The target is a bacterial carrier domain-containing protein.

Target sequence: MTEQEIFAVLRRHLLDVLPELDESRIQLDRSMKDLGANSIDRMDVVIGVQDELGVNVPTSAMKDVHDLRSLVVALQAHS

Starting nanobody, numbered sequentially rather than by an antibody scheme: QVQLQESGGGLVQPGGSLRLSCAASGTTSTINLGGWYRQAPGKERELVASIFSSGSTHYAESVEGRFTISRDNVKNTLYLQMNSLKPEDTAMYYCRDYIDESWGQGTQVTVSS

In silico complex, binder last:
Amino acid sequence: MTEQEIFAVLRRHLLDVLPELDESRIQLDRSMKDLGANSIDRMDVVIGVQDELGVNVPTSAMKDVHDLRSLVVALQAHS
Amino acid sequence: QVQLQESGGGLVQPGGSLRLSCAASGTTSTINLGGWYRQAPGKERELVASIFSSGSTHYAESVEGRFTISRDNVKNTLYLQMNSLKPEDTAMYYCRDYIDESWGQGTQVTVSS
């Protein structure tokens, strides 16, 4: 899948978990924490996206994730 | 609405083992995308393990190699096998159904010498 396709899936999950989030704030240089996601929200998003994409990102690779761009790259690298 | 009931917690010595169970009931009771979280006093609830719809699994680094998540679709039950337990594993353990976005009530695990 392309990065654009993965980001579209990620955007949908973010809005599902944080329904009051302004869609215009969902930019690749933002983190889920910046968007108002607590630790449970962030895990719900990550697990939901991984399940939908059929991807399983190792815990070690998740340590390098600090914004939506790095999350998309990690998801793509393990797809 | 899915109802989740955890069981299997208790007091064990370091190095011991416990098996946690999470029984799902209700109209749609199958846990296809599920996980186990834990919360120690004064700390945030943290992910321990998850199991995906495909059956593949993911673990927190602190428990990898010691804990095993599994699912029995016939019994509608999620399990967490915990081996080589350490005092650091002491926490309330919660089951989560990610599709229904529900939590169980929790089961206490205490690892003490």
């Amino acid at each position: 899948m392309t990065e654009q396709e993965i980001f579209a899936v990620l955007r949908r999950h973010l809005l599902d978990v944080l329904p009051e989030l302004d869609e215009s704030r969902i930019q690749l240089d933002r983190s889920m924490k910046d968007l108002g996601a607590n630790s449970i929200d962030r895990m719900d998003v990550v697990i939901g996206v991984q399940d939908e994409l059929g991807v399983n990102v190792p815990t070690s690779a998740m340590k390098d994730v600090h914004d939506l761009r790095s999350l998309v790259v990690a998801l793509q690298a393990h797809s | 609405q899915v109802q989740l009931q955890e069981s299997g917690g208790g007091l064990v010595q370091p190095g011991g083992s416990l098996r946690l169970s999470c029984a799902a009931s209700g109209t749609t009771s199958t846990i296809n995308l599920g996980g186990w979280y834990r919360q120690a006093p004064g700390k945030e609830r943290e992910l321990v393990a998850s199991i995906f719809s495909s059956g593949s699994t993911h673990y927190a680094e602190s428990v990898e190699g010691r804990f095993t998540i599994s699912r029995d679709n016939v019994k509608n039950t999620l399990y967490l096998q915990m081996n080589s337990l350490k005092p650091e594993d002491t926490a309330m353990y919660y089951c989560r159904d990610y599709i229904d976005e529900s939590w169980g009530q929790g089961t206490q695990v205490t690892v003490s010498s």

Every structure and outcome here comes from computed predictions, with nothing measured at the bench.

The first mutant is H58Y, in the binder's CDR2, where the histidine makes a hydrogen bond to target T59. On a quick pass, H58Y is predicted to hurt binding badly. The nanobody no longer settles into a reliable position on the target. Tyrosine can also form hydrogen bonds, but it is longer and may not fit the same space. The starting design remains the current lead.

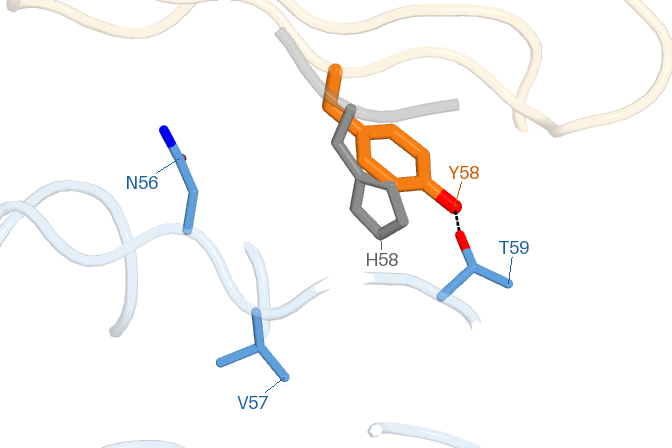
H58Y beside target N56, V57 and T59, with the old side chain in gray, the new one in orange and target residues in blue. Dashes in these pictures mark polar contacts in a single prediction; the text follows the consensus of the predictions, so the two can differ.

H58M replaces the same partner of target T59 with a flexible, nonpolar side chain. Relative to the current lead, it is expected to bind far worse. Its placement is uncertain, so we can only infer that methionine gives up the hydrogen bond without a fit good enough to compensate.

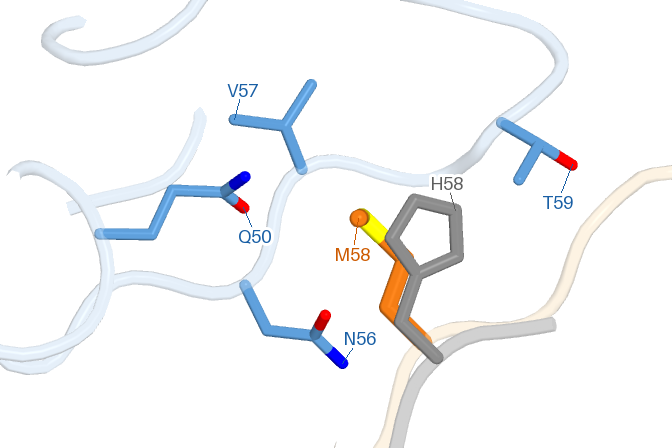
H58M with target Q50, N56, V57 and T59.

S50D puts a negative charge in CDR2, at a serine that only grazes target I47. In this variant, the modelled bond with the target is much weaker than in the current lead. No dependable complex emerges. A plausible reason is the cost of stripping water from a carboxylate next to a hydrophobic side chain.

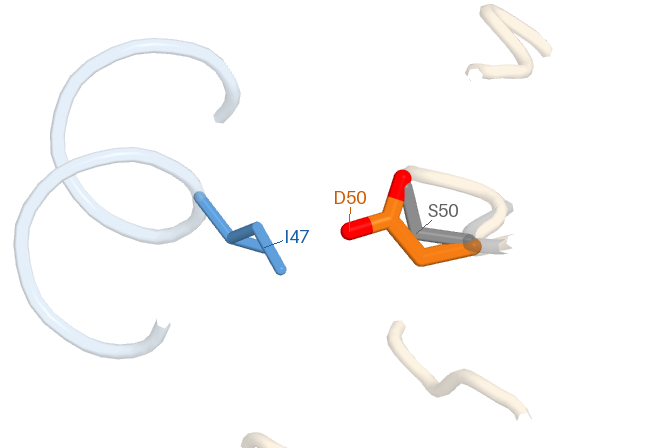
S50D near target I47, with the mutant laid onto the earlier design's pose.

F52L removes a CDR2 ring that rests against target I47, Q50, D51 and N56. At first look, the swap seems to do great harm to predicted binding. Where the mutant sits is unclear. Leucine is still hydrophobic, which suggests that the breadth and flatness of phenylalanine matter on this surface.

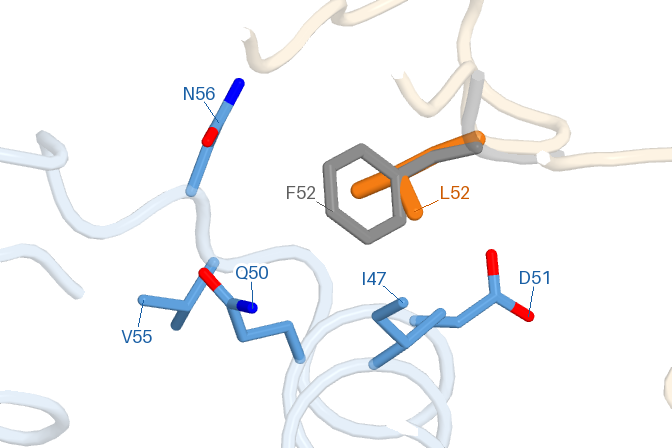
F52L superimposed on the earlier pose, with target I47, Q50, D51, V55 and N56.

S53K/R96L changes two polar contacts. Binder S53, in CDR2, hydrogen-bonds to target D51 through both backbone and side chain, while binder R96, in CDR3, forms a salt bridge with target D44. Compared with the current lead, the pair is predicted to bind far worse, and it finds no trustworthy docking position. Lysine may be too long to copy serine's bond, and leucine cannot form a salt bridge, so either swap could be responsible.

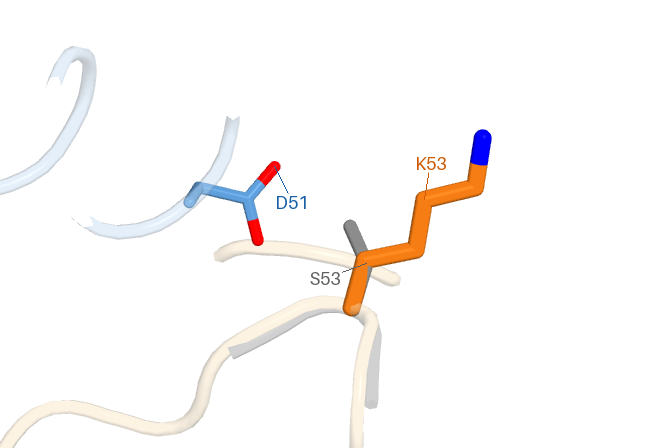
S53K beside target D51, overlaid on the earlier pose.

Y98W enlarges a CDR3 aromatic residue that lies against target I47. In the Y98W variant, computed binding is much weaker than in the current lead. The new contacts cannot be read with confidence, but the bulkier double ring may crowd the target's helix.

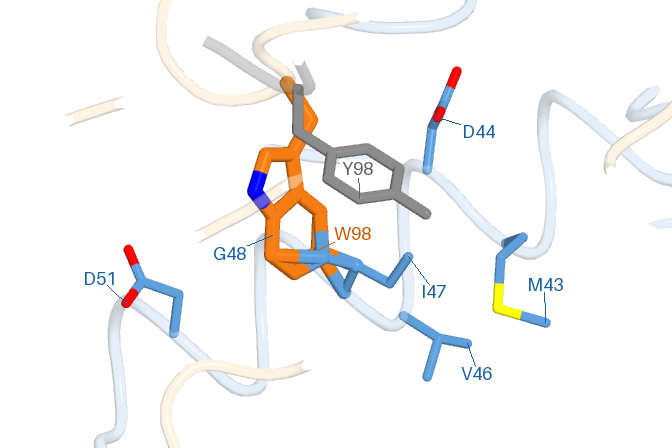
Y98W among target M43, D44, V46, I47, G48 and D51.

S56G removes the side chain of a CDR2 serine that brushes target N56. A quick pass predicts that the swap hurts binding severely. The glycine makes no lasting contact, and binder F52 stops packing against target N56. Such small contact changes hardly explain so large a drop, though glycine may loosen the loop.

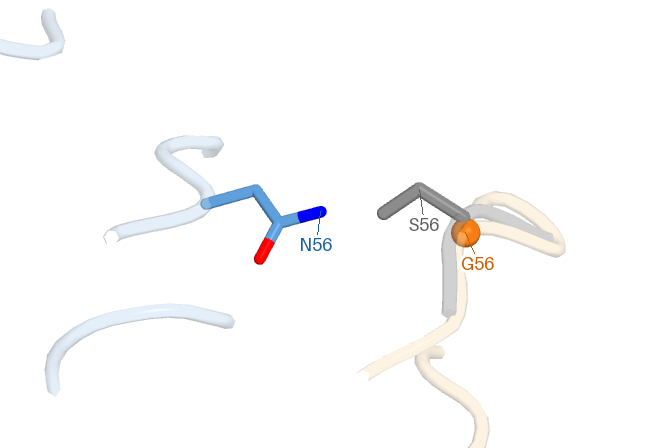
Binder swap S56G next to target N56.

S56N/E101R changes that same serine beside target N56 and reverses the charge of a CDR3 glutamate that has no stable target contact. Relative to the current lead, this mutant is predicted to bind better, and both swaps are carried forward. Binder R101 forms a salt bridge with target D16. The new asparagine has no steady partner, and target N56 loses its packing with binder F52 and its backbone hydrogen bond with binder T57. The new charge pair is the likeliest source of the gain, although neither swap is tested alone.

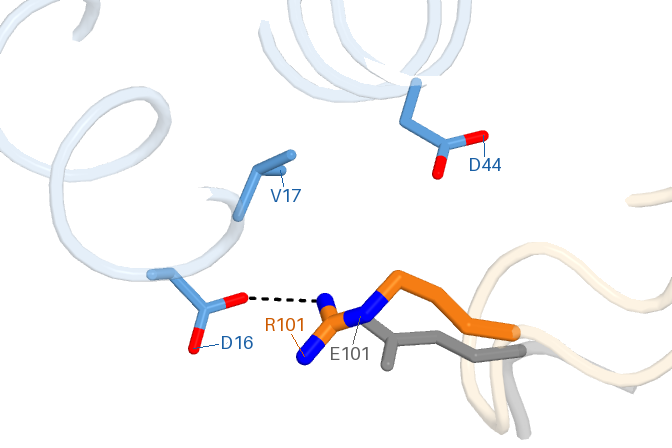
E101R with target D16, V17 and D44.

S53Y/Y98R replaces the serine bonded to target D51 and the tyrosine that now lies against target D44 and I47. In this variant, the predicted hold on the target is far weaker than in the current lead, and no convincing arrangement appears. Arginine might seem suited to the acidic surroundings, but either its length or a large ring in place of the small serine could spoil the fit.

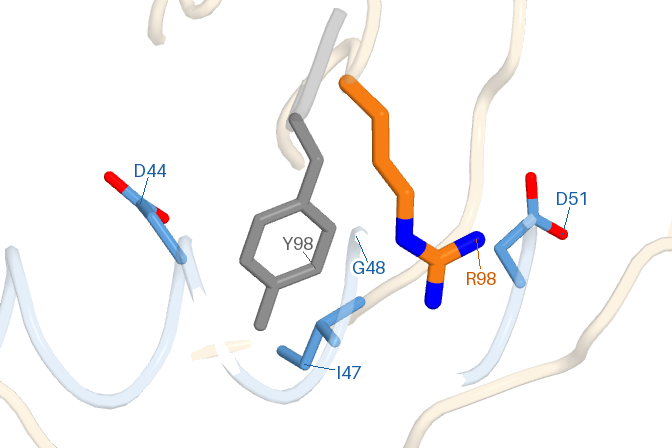
Y98R near target D44, I47, G48 and D51.

Y98S, on its own, removes the ring that contacts target D44 and I47. On a quick reading of the prediction, it seems binding-neutral, and the current lead keeps Y98. Serine only skims those two residues, while binder R101 gains packing against target D16. The ring therefore looks dispensable in this background, perhaps because the arginine makes up for it.

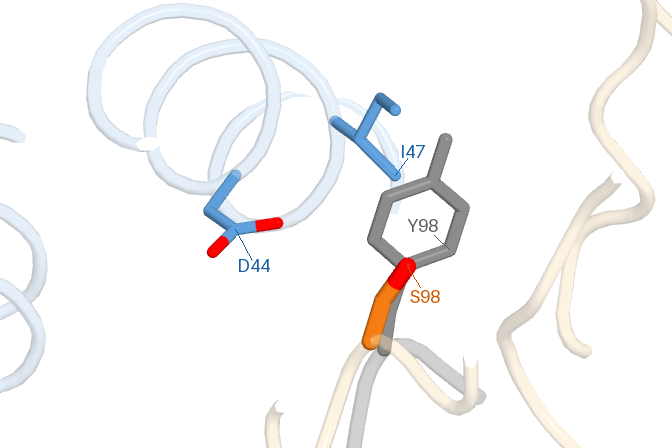
Y98S beside target D44 and I47.

L33N/H58Y alters a CDR1 leucine that nestles against target I47 and D51, along with the histidine bonded to target T59. Set against the current lead, the mutant is expected to bind far worse. Its position on the target is unresolved. H58Y fares badly alone in the starting design, so we cannot tell how much it costs to make position 33 polar.

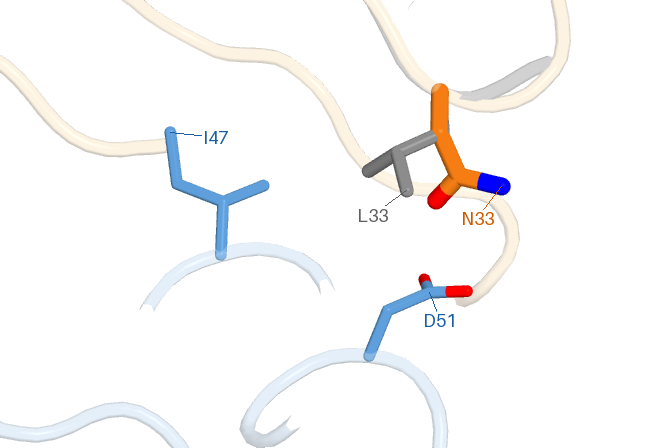
L33N laid onto the earlier pose, with target I47 and D51.

R96Y/Y98L changes two CDR3 residues, the arginine paired with target D44 and the tyrosine touching target D44 and I47. In this variant, modelled binding is much weaker than in the current lead, with no well-defined complex. Since position 98 can lose its ring in Y98S, suspicion falls on the missing salt bridge, though leucine may bring problems of its own.

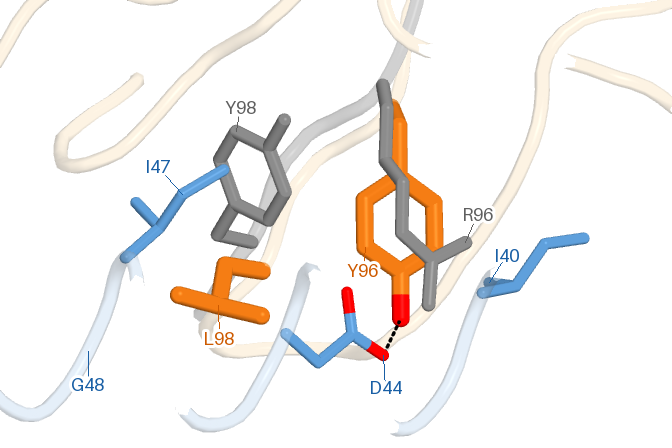
R96Y/Y98L with target I40, D44, I47 and G48.

H58F/R96G replaces both the histidine that bonds to target T59 and the arginine that pairs with target D44. At a glance, the prediction shows a heavy loss of binding, and the nanobody cannot be placed reliably. Every mutant lacking R96 so far fares badly, which suggests that its salt bridge matters, but each also carries a second swap.

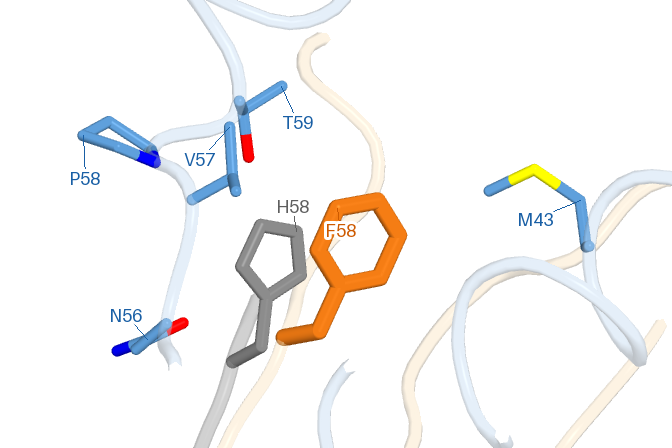
H58F among target M43, N56, V57, P58 and T59.

H58L puts a branched, nonpolar side chain in place of the histidine bonded to target T59. Relative to the current lead, H58L is predicted to bind better, and it joins S56N/E101R in the new lead. Leucine lightly touches target I47, V57 and T59, and binder R101 gains a hydrogen bond to the backbone of target D16. Histidine's hydrogen bond thus appears replaceable. Compact leucine may suit this partly hydrophobic spot better than bulky tyrosine or long, flexible methionine, although those single swaps are made in the starting background.

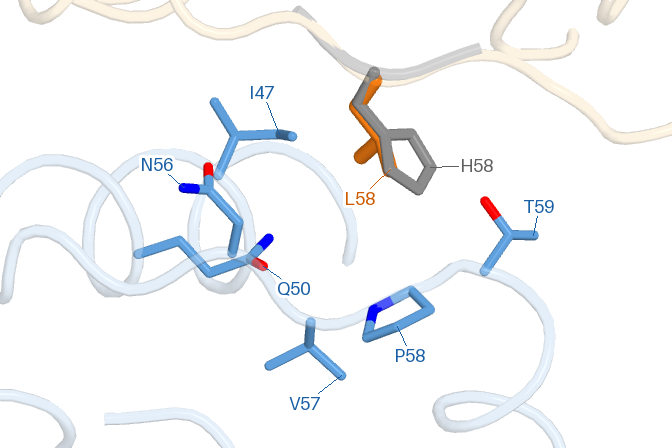
H58L with target I47, Q50, N56, V57, P58 and T59.

L58F exchanges that leucine, in light contact with target I47, V57 and T59, for an aromatic ring. In the L58F variant, the computed bond with the target is weaker than in the current lead, so leucine stays. Phenylalanine still grazes target V57 and T59 but loses I47. Both residues are hydrophobic, so shape probably makes the difference.

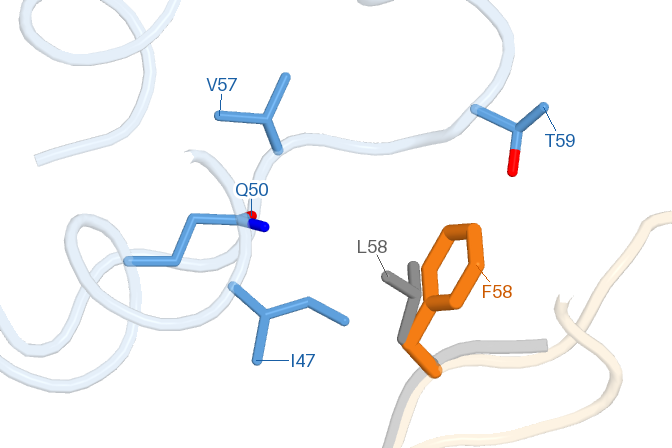
L58F near target I47, Q50, V57 and T59.

L58H/R101E restores two starting residues. It removes the leucine near target I47, V57 and T59, and the arginine that bonds to target D16 and leans on D16 and V17. A quick pass predicts a large loss of binding, with no credible docking position. This mutant is simply the starting design plus S56N, so that swap alone seems insufficient. A glutamate near target D16 probably turns attraction into repulsion, on top of the loss of leucine.

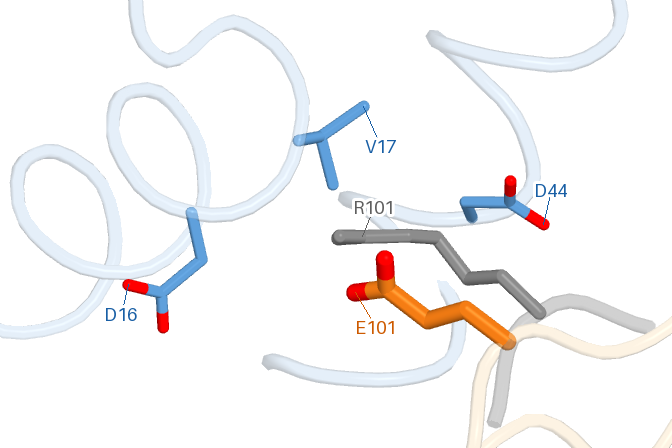
R101E beside target D16, V17 and D44.

S29A/T30S trims two CDR1 residues, neither of which keeps contact with the target. Relative to the current lead, the mutant is expected to bind about the same, and it is not adopted. The new residues make no stable contact either, as we might expect of mild swaps away from the interface.

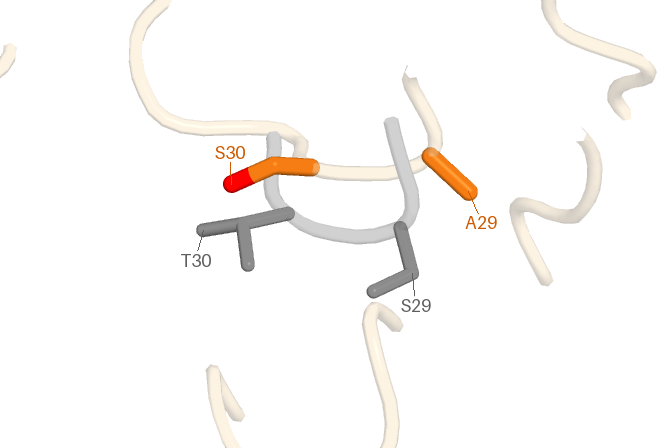
S29A/T30S, with no target residue close enough to be drawn.

The best design overall is S56N/H58L/E101R. It is predicted to bind far better than the start, and its interface is modelled with confidence.

Final sequence: QVQLQESGGGLVQPGGSLRLSCAASGTTSTINLGGWYRQAPGKERELVASIFSSGNTLYAESVEGRFTISRDNVKNTLYLQMNSLKPEDTAMYYCRDYIDRSWGQGTQVTVSS

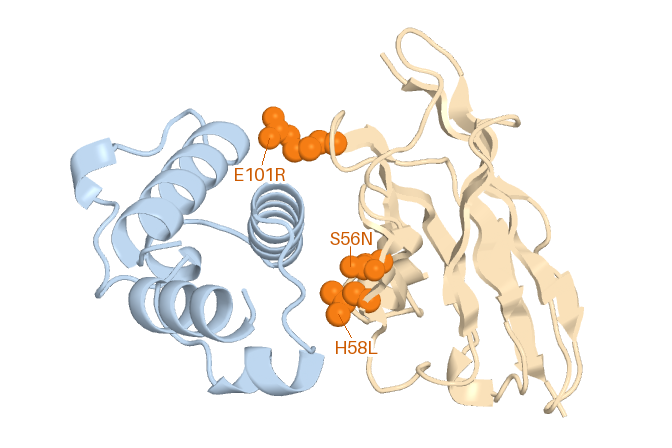
The whole final complex, with the target in pale blue, the binder in pale orange and the side chains of S56N/H58L/E101R as orange spheres.

The predictions favor a binder that covers the hydrophobic helical surface at target I40, M43 and I47 and complements the charges around it. Binder framework residues Y37, L47 and W103 together cover target I40 and M43, while binder L33, F52 and Y98 meet target I47. For the charges, the favored design has arginines at 96 and 101, facing target D44 and D16, and a glutamate at 61, facing target K63. A small serine at 53 hydrogen-bonds to target D51, and binder Y59 makes a backbone hydrogen bond with target T59. The roles of Y59 and the framework residues rest on modelled contacts alone.

Side-chain shape appears to matter most in CDR2. The predictions prefer a broad aromatic ring at 52 and a compact leucine at 58. They accept asparagine at 56, which rests against target N56 in the final model. In CDR3, position 98 tolerates serine as well as tyrosine when R101 is present.

The same predictions argue against aspartate at 50, leucine at 52, glycine at 56, tryptophan at 98, and tyrosine, phenylalanine or methionine at 58. They also discourage replacing L33, S53, R96 or R101, though that evidence comes only from paired swaps.